# Antibody replacements against antibiotic biosynthesis monooxygenase

The target, a bacterial antibiotic biosynthesis monooxygenase: MIEAVSKLFAKEDKIEDLISVFKEMVEPTKKEKGYILYEMYQDKDNPSVLIVLEQWESKEDFDAHCSSEHFYRIVPQMLACMDKESEVNICHRVA

The starting antibody Fv, numbered sequentially along each chain: VH: QVQLVQSGAEVKKPGASVKVSCKASGYNIELYAMNWMRQAPGQGLEWMGWILKWRDATTYADKFQGRVTFTLDTSISTAYMELSRLRSDDTAVYYCARSLNLLLPFIPAKWGQGTLVTVSS VL: DVVMTQSPLSLPVTLGQPASISCRSSQSVLHGGLVNFLHWYLQKPGQSPQLLIYLASLQYWGVPDRFSGSGSGTDFTLKISRVEAEDVGVYYCMQSLHDPYTFGQGTKLEIK

Folding the sequences together gives this model.
């Protein structure tokens, strides 16, 4: 199982654009082999900070997601909305 | 902040091997691809391949296959490139470069300062 | 191997004027009709290369807005809207769709 937490830093004038483009990613992602969780949350105190939680059954399934048609169509649009490099942590649940 | 600090310049004779180190700080060296490039004096850049520990994947450009080895020592956050059977046209500055991010392993983004390797008889 | 051909190879520019660098690939670097695996680097004198533009048109973090990239498939352009003194160096395009990844031969930008 792969569990990941990503912190994305949107440009202040692109916050809604980032959210909108991410929404386009959700439905195709739910149809992928090994999909468990793929959600975005917004920090209540800092609206330009978006948190993506994702879970995949295997590393191979996660790799396939990162090579999918919708990934290559949508991720460049997301990157255009960001102010700086994202922070990505590969995690495991402890509680 | 991400930093890549490479080992110092080396002078080698033809037929020898060289091992260049690239010490990484500010990120987990296992999660990002490490690319290796070289640049002969007065020449352009040449890609040698990359290693990505998290995917247990290593790619060598065909030109270097059989002469180059990429390794990681994760305990000291250091990548290594070893080139064997050196010849004079291997004289170059060798660079390590971390990929843009975990999701895009094929885009060298953060570069080390370079290591001059001189091969002369 | 995919050959990346840059033009011009030498580019003298007056400060404050625009500059344009062309990169042509011998094979398409457009993946799936969606994303171009084409990147631009600047190597300033005595320094390591630094990423400017990736995926043809995306600015890397911290790169000034005067740098822009365009093109698709086999023909790409890097533009500098107003050249500054710190823009001096050698510019390389690079493709990372086809193994081995290959660079253009470089374009040396100088202030005349």
């Amino acid at each position: 199982m792969i569990e990941a937490v990503s912190k994305l830093f949107a440009k202040e004038d692109k916050i809604e654009d980032l959210i909108s483009v991410f929404k386009e990613m959700v439905e195709p992602t739910k149809k992928e082999k090994g999909y468990i969780l793929y959600e975005m949350y917004q920090d209540k105190d800092n609206p330009s900070v978006l948190i993506v939680l994702e879970q995949w059954e295997s590393k191979e399934d996660f790799d396939a997601h990162c090579s999918s048609e919708h990934f290559y169509r949508i991720v460049p649009q997301m990157l255009a909305c960001m102010d700086k490099e994202s922070e990505v942590n590969i995690c495991h649940r402890v509680a | 902040q991400v930093q890549l600090v490479q080992s110092g310049a080396e002078v080698k004779k033809p037929g020898a091997s060289v091992k260049v180190s690239c010490k990484a700080s500010g990120y987990n060296i296992e999660l990002y691809a490490m690319n290796w490039m070289r640049q002969a004096p007065g020449q352009g850049l040449e890609w040698m391949g990359w290693i990505l520990k998290w995917r247990d994947a290593t790619t060598y450009a065909d030109k270097f296959q059989g002469r180059v080895t990429f390794t990681l020592d994760t305990s000291i956050s250091t990548a290594y490139m070893e080139l064997s059977r050196l010849r004079s046209d291997d004289t170059a500055v060798y660079y390590c470069a971390r990929s843009l991010n975990l999701l895009l392993p094929f885009i060298p983004a953060k570069w080390g300062q370079g290591t001059l390797v001189t091969v002369s008889s | 191997d995919v050959v990346m051909t840059q033009s011009p190879l030498s580019l003298p520019v007056t400060l404050g004027q625009p500059a344009s660098i062309s990169c042509r690939s011998s094979q398409s670097v457009l993946h799936g009709g969606l994303v171009n695996f084409l990147h631009w680097y600047l190597q300033k004198p005595g320094q390591s290369p630094q990423l400017l533009i990736y995926l043809a048109s995306l600015q890397y973090w911290g790169v000034p807005d005067r740098f822009s990239g365009s093109g698709s498939g086999t023909d790409f352009t890097l533009k500098i809207s107003r050249v500054e003194a710190e823009d001096v160096g050698v510019y390389y395009c690079m493709q990372s769709l086809h193994d081995p990844y290959t660079f253009g031969q470089g374009t040396k930008l100088e202030i005349k």

Every structure, gain, loss and neutral result here is computed rather than measured.

## Heavy-chain Arg55→Lys, Leu103→Tyr; light-chain Leu55→Lys

Heavy-chain Arg55 forms a salt bridge with target Asp63, heavy-chain Leu103 meets target Phe71, and light-chain Leu55 grazes target Pro76. Are these replacements an improvement or a liability?

They are a large predicted liability. The mutant has no reliable pose, so contacts cannot explain why.

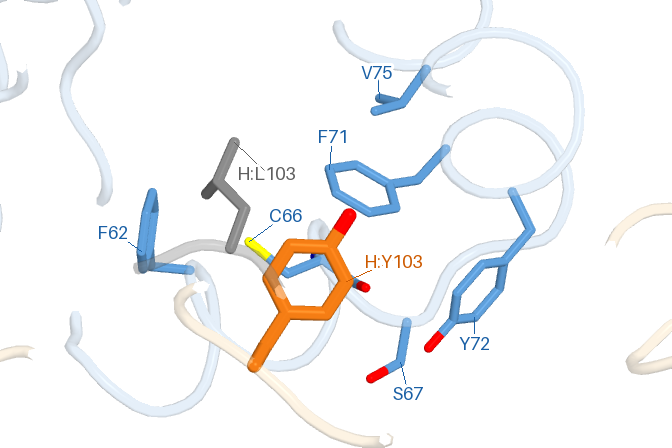
Heavy-chain Leu103→Tyr (old gray, new orange), overlaid on the baseline pose near target Phe62, Cys66 and Phe71 (blue). Throughout, dashed lines are the polar contacts of just the one model drawn; some don't hold up in repeat predictions, and the text doesn't count them.

## Light-chain Trp61→Val

This CDR-L2 tryptophan rests against target Lys84. True or false: valine binds less well?

True, predicted binding falls. Valine still touches target Lys84, but perhaps offers too little, being both short and nonpolar.

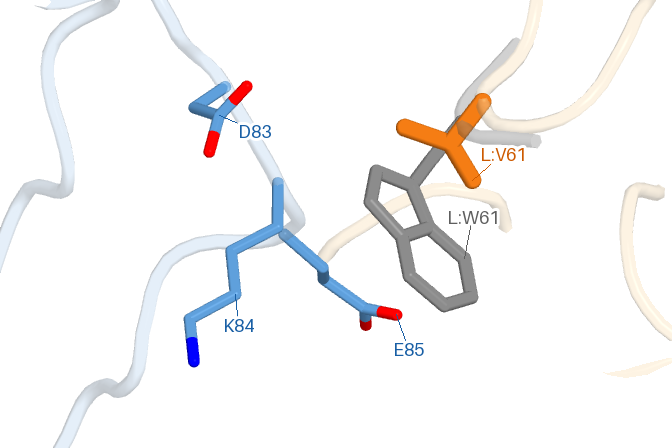
Light-chain Trp61→Val beside target Asp83, Lys84 and Glu85.

## Heavy-chain Leu102→Tyr; light-chain Tyr54→Leu, Trp61→Arg

Heavy-chain Leu102 contacts target Phe62 and Ile90; light-chain Tyr54 and Trp61 meet target Leu79 and Lys84, respectively. Which way, if any, does binding move?

Sharply downward, in the prediction. The new tyrosine touches target Val88 and the arginine pairs with Glu85, but two contacts with target Leu79 disappear. Lost hydrophobic packing may outweigh the added salt bridge.

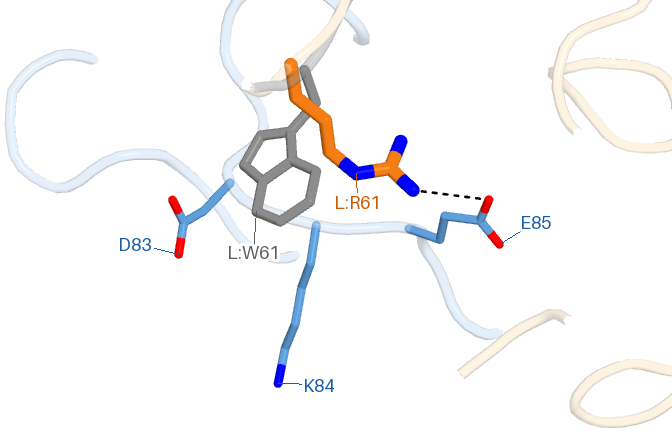
Light-chain Trp61→Arg near target Lys84 and Glu85, with the baseline overlaid on the new pose.

## Heavy-chain Phe106→Gly, Pro108→Ile; light-chain His31→Phe, Leu34→Val

The old phenylalanine grazes target Tyr72, the histidine leans on it, and the leucine meets target Glu69 and Arg73. The proline has no steady partner. Does this mutant bind better?

No, it is predicted to bind worse. Light-chain Phe31 adds target Glu69 as Val34 loses it. Light-chain Leu58 also leaves target Pro76 and Leu79, which may contribute.

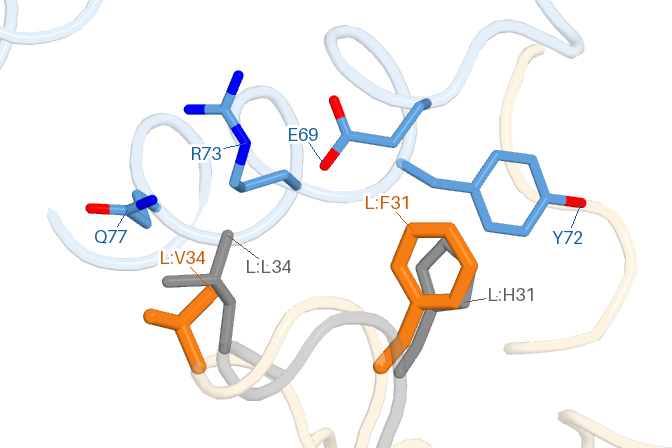
Light-chain Leu34→Val and His31→Phe near target Glu69, Tyr72 and Arg73, with the baseline overlaid on the new pose.

## Heavy-chain Leu100→Arg, Leu103→Met; light-chain Val35→Phe, Phe37→Trp

Heavy-chain Leu100 grazes target Glu85, heavy-chain Leu103 meets target Phe71, and both light-chain residues contact target Tyr72. Do the replacements loosen the hold?

Yes, the predicted hold is far weaker. No dependable pose emerges, so crowding by larger side chains is only a guess.

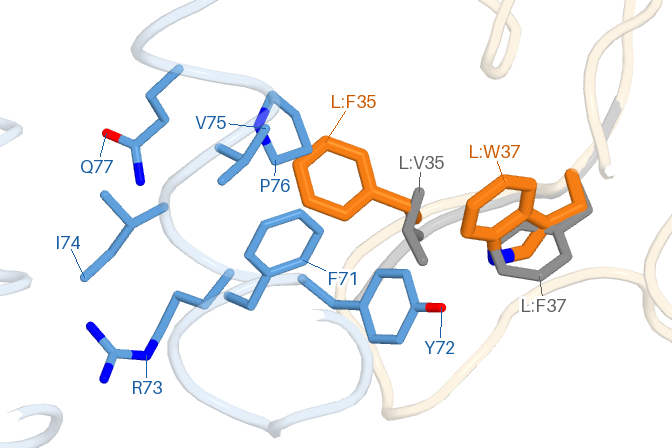
Light-chain Val35→Phe and Phe37→Trp, overlaid on the baseline pose near target Tyr72, Arg73 and Pro76.

## Heavy-chain Leu103→Gly

This CDR-H3 leucine presses against Phe71 on a target helix. What is the likely effect of removing its side chain?

A large predicted gain, making this the baseline. Glycine only brushes target Cys66 and Phe71. Heavy-chain Trp54 gains a hydrogen bond to target Asp63, while heavy-chain Arg55 loses its salt bridge. Leucine was probably too bulky for the loop to settle well.

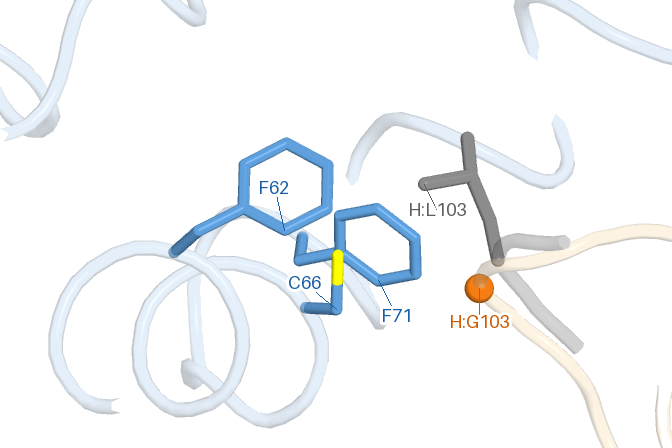
Heavy-chain Leu103→Gly beside target Phe62, Cys66 and Phe71.

## Heavy-chain Arg55→His, Asn101→Phe; light-chain Val35→Trp

The heavy-chain residues graze target Asp63 and Leu79, respectively, and the valine meets target Tyr72. Do these replacements help or hurt?

They hurt predicted binding badly. All three make contacts, with tryptophan covering target Tyr72, Arg73 and Pro76. However, light-chain His31, Leu34 and Phe37 each lose a contact on that helix, suggesting that the large ring displaces its neighbors.

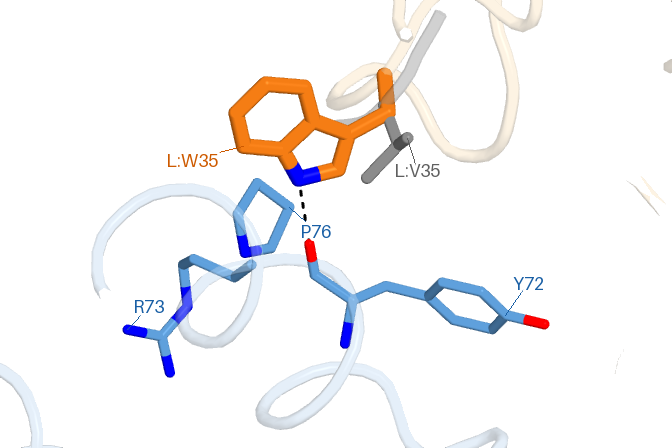
Light-chain Val35→Trp beside target Tyr72, Arg73 and Pro76.

## Heavy-chain Trp54→Tyr, Arg98→Tyr; light-chain Val35→Leu, Leu58→Trp

Heavy-chain Trp54 spans target Ile2, Lys59, Phe62, Asp63 and Ile90, and the arginine pairs with target Glu85. The old light-chain residues cover target Tyr72, Pro76 and Leu79. True or false: this mutant falls short of the baseline?

True, predicted binding is much weaker. Heavy-chain Tyr54 retains only target Lys59 and Phe62, and heavy-chain Tyr98 trades a salt bridge for a hydrogen bond. Either loss could matter, although both light-chain replacements stay in contact.

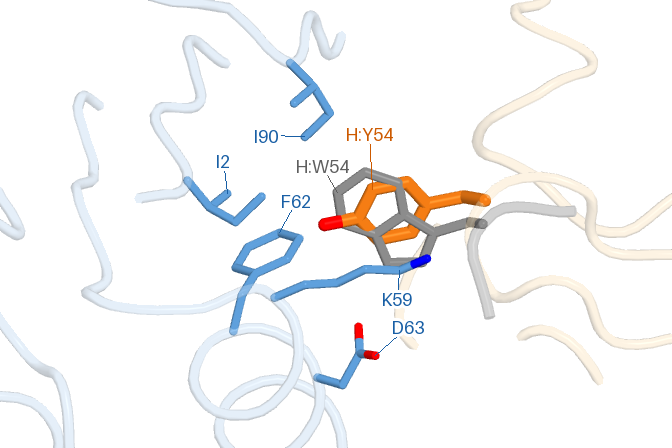
Heavy-chain Trp54→Tyr among target Ile2, Lys59, Phe62, Asp63 and Ile90.

## Heavy-chain Leu102→Phe, Pro105→Phe; light-chain Gly32→Leu, Asp99→Glu

Of these, only heavy-chain Leu102 has a steady partner, target Phe62. In what direction, if any, does binding shift?

Upward, as modelled, and all four replacements join the baseline. Heavy-chain Phe102 keeps that partner, light-chain Leu32 reaches target Tyr72, and heavy-chain Arg55 regains its salt bridge. Extra nonpolar cover on the tyrosine may help, but no replacement is isolated.

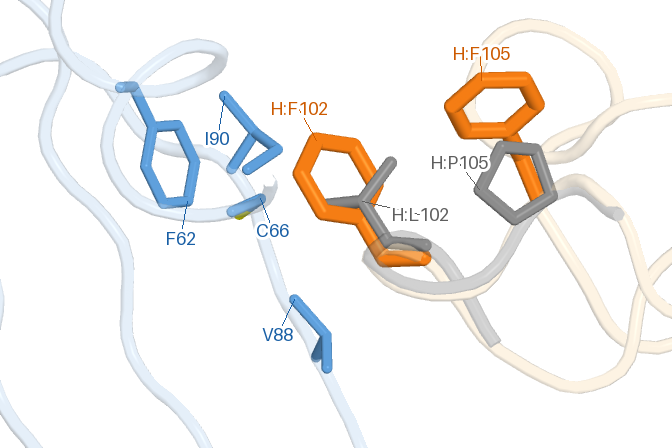
Heavy-chain Leu102→Phe and Pro105→Phe, with target Phe62, Cys66, Val88 and Ile90.

## Heavy-chain Leu31→Met; light-chain His31→Val, Leu34→Trp

Heavy-chain Leu31 touches target Ile90. Both light-chain residues meet target Tyr72, and the leucine also reaches target Glu69 and Arg73. Does binding improve?

No, predicted binding drops. Methionine and valine keep the old partners, while tryptophan hydrogen-bonds to target Glu69 but leaves Tyr72, possibly a poor exchange.

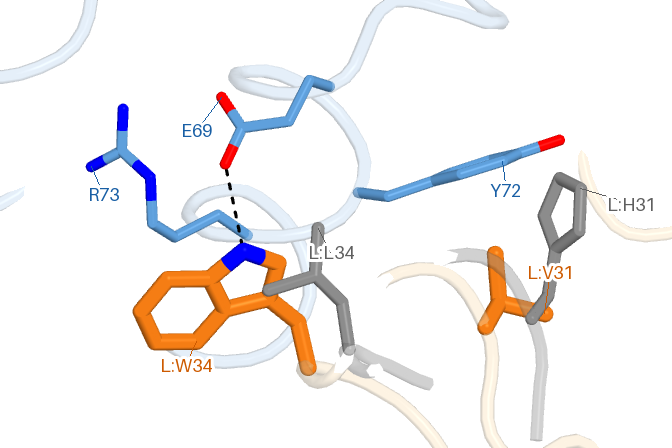
Light-chain Leu34→Trp and His31→Val beside target Glu69, Tyr72 and Arg73.

## Light-chain Leu32→Ile

This CDR-L1 leucine lies against target Tyr72. Might its isomer reduce the hold?

No, the predicted hold is about the same, and the baseline stays. Isoleucine keeps target Tyr72 and adds Glu69; either nonpolar shape seems to fit.

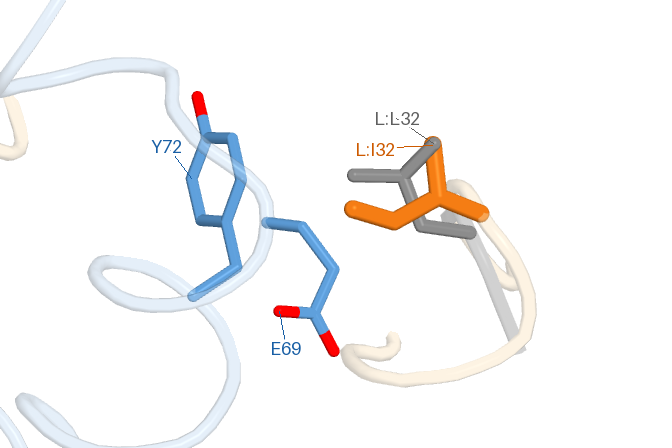
Light-chain Leu32→Ile beside target Glu69 and Tyr72.

## Heavy-chain Gly103→Thr

The glycine skims target Cys66 and Phe71. What is threonine likely to do?

No real change is predicted. It lightly touches target Phe62 and Cys66, suggesting there is room for a compact side chain.

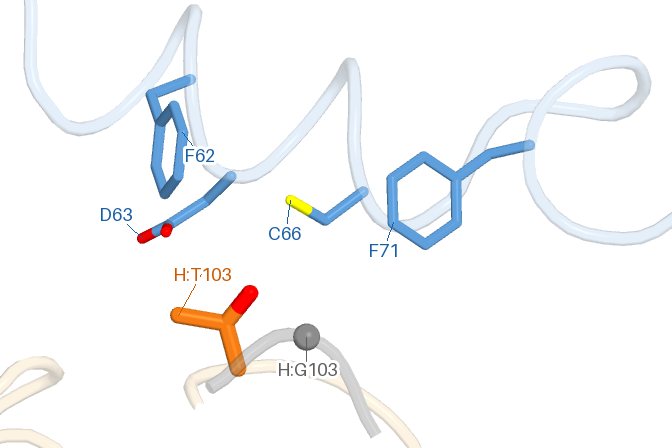
Heavy-chain Gly103→Thr near target Phe62, Cys66 and Phe71.

## Heavy-chain Leu52→Tyr, Phe102→Leu, Phe106→Gly; light-chain Val35→Asn

Heavy-chain Leu52 has no steady partner, while Phe102 meets target Phe62. The other two contact target Tyr72. Is this mutant an improvement or a liability?

Neither; it is predicted to be neutral. The new leucine contacts target Phe62 and Val88. Target Tyr72 loses some packing but gains heavy-chain Leu104 and a backbone hydrogen bond with the asparagine, which may compensate.

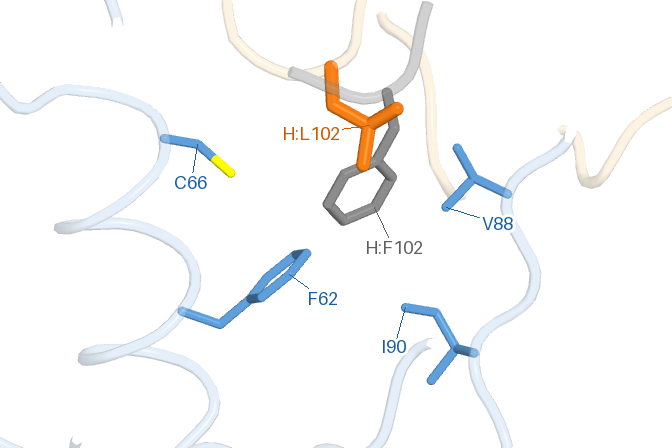
Heavy-chain Phe102→Leu near target Phe62, Val88 and Ile90.

## Heavy-chain Gly103→Val, Leu104→Phe; light-chain Leu34→Tyr

The heavy-chain pair brushes target Cys66, Phe71, Tyr72 and Leu79; light-chain Leu34 meets target Glu69, Tyr72 and Arg73. True or false: enlarging them weakens binding?

False, predicted binding holds level. The new heavy-chain pair contacts target Phe62, Cys66, Phe71 and Val75, and the tyrosine hydrogen-bonds to target Glu69. Packing lost at target Asp63 and Tyr72 may offset this.

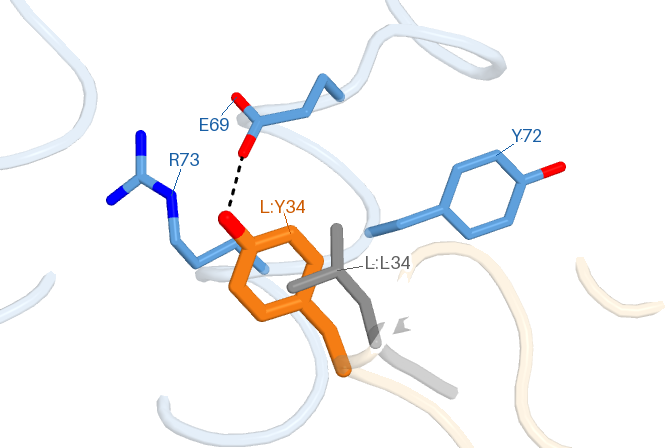
Light-chain Leu34→Tyr beside target Glu69, Tyr72 and Arg73.

## Heavy-chain Trp54→Tyr; light-chain Leu32→Val, Trp61→Asn

Heavy-chain Trp54 covers the patch around target Phe62, the leucine meets target Tyr72, and light-chain Trp61 spans target Leu79 and Met82 through Glu85. Which way does binding go?

It stays put in the prediction. Tyrosine retains only target Lys59, and valine keeps target Tyr72. Asparagine's hydrogen bond to the target Glu85 backbone may help balance the losses.

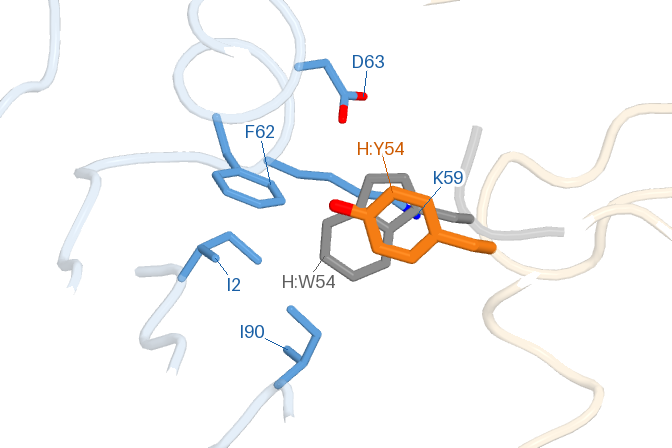
Heavy-chain Trp54→Tyr near target Lys59, Phe62 and Ile90.

## Heavy-chain Arg98→Lys, Leu100→Tyr, Gly103→Asn

In CDR-H3, the arginine pairs with target Glu85, the leucine grazes it, and the glycine skims target Cys66 and Phe71. Does this mutant bind better?

No, predicted binding declines. Lysine keeps the salt bridge, tyrosine meets target Leu79 and Glu85, and asparagine hydrogen-bonds to target Asp63. Heavy-chain Arg55 loses that aspartate, perhaps through competition.

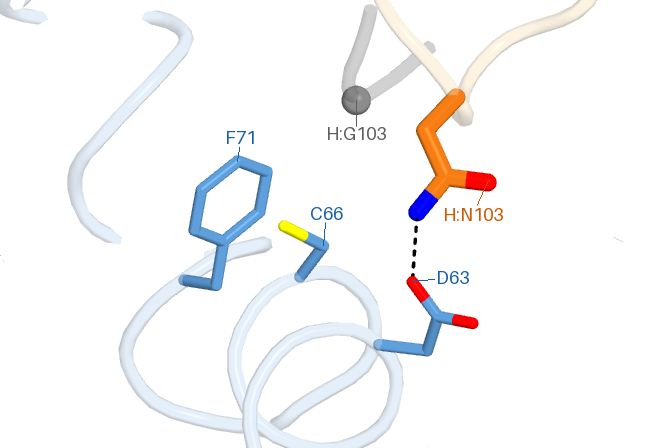
Heavy-chain Gly103→Asn near target Asp63, Cys66 and Phe71.

## Heavy-chain Arg55→Asp; light-chain Phe37→Ser, Trp61→Gln

The arginine pairs with target Asp63, the phenylalanine meets target Tyr72, and the tryptophan covers the loop around target Lys84. Would replacing them reduce the hold?

No, the predicted hold becomes firmer, and all three are kept. Aspartate pairs with target Lys59 despite the like charge of Asp63 nearby, glutamine hydrogen-bonds to the target Glu85 backbone, and serine has no steady contact. Heavy-chain Phe102 shifts from target Phe62 toward Phe71 and Tyr72. The polar bonds and the repacking could both contribute.

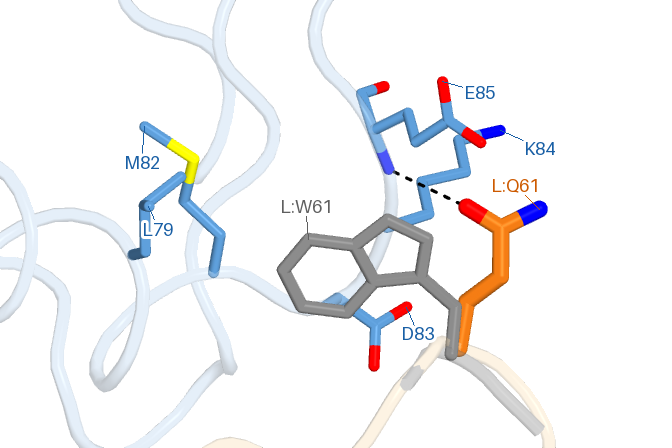
Light-chain Trp61→Gln near target Leu79, Lys84 and Glu85.

## What the predictions favor

That last mutant is the best overall, predicted to bind far better than the start: VH: QVQLVQSGAEVKKPGASVKVSCKASGYNIELYAMNWMRQAPGQGLEWMGWILKWDDATTYADKFQGRVTFTLDTSISTAYMELSRLRSDDTAVYYCARSLNFGLFFIPAKWGQGTLVTVSS VL: DVVMTQSPLSLPVTLGQPASISCRSSQSVLHLGLVNSLHWYLQKPGQSPQLLIYLASLQYQGVPDRFSGSGSGTDFTLKISRVEAEDVGVYYCMQSLHEPYTFGQGTKLEIK

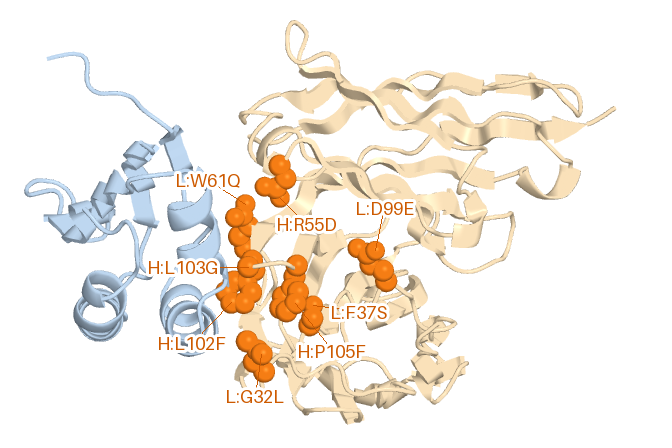
The final complex, with the target pale blue, the binder pale orange and side chains differing from the start as orange spheres.

The predictions favor largely nonpolar cover around target Tyr72, supplied by light-chain His31, Leu32, Leu34 and Val35 and heavy-chain Phe102 and Phe105. Heavy-chain Leu31 and Trp54 cover target Ile90, and light-chain Leu58 meets target Leu79.

Around this packing, they favor polar partners: heavy-chain Asp55 for target Lys59, and heavy-chain Arg98 with light-chain Tyr60 and Gln61 for target Glu85. Their individual contributions remain uncertain.

The clearest preference is for a compact residue at heavy-chain 103, such as glycine or threonine, over leucine. The predictions disfavor valine at light-chain 61 and, on the weaker evidence of combined replacements, large aromatic rings at light-chain 35.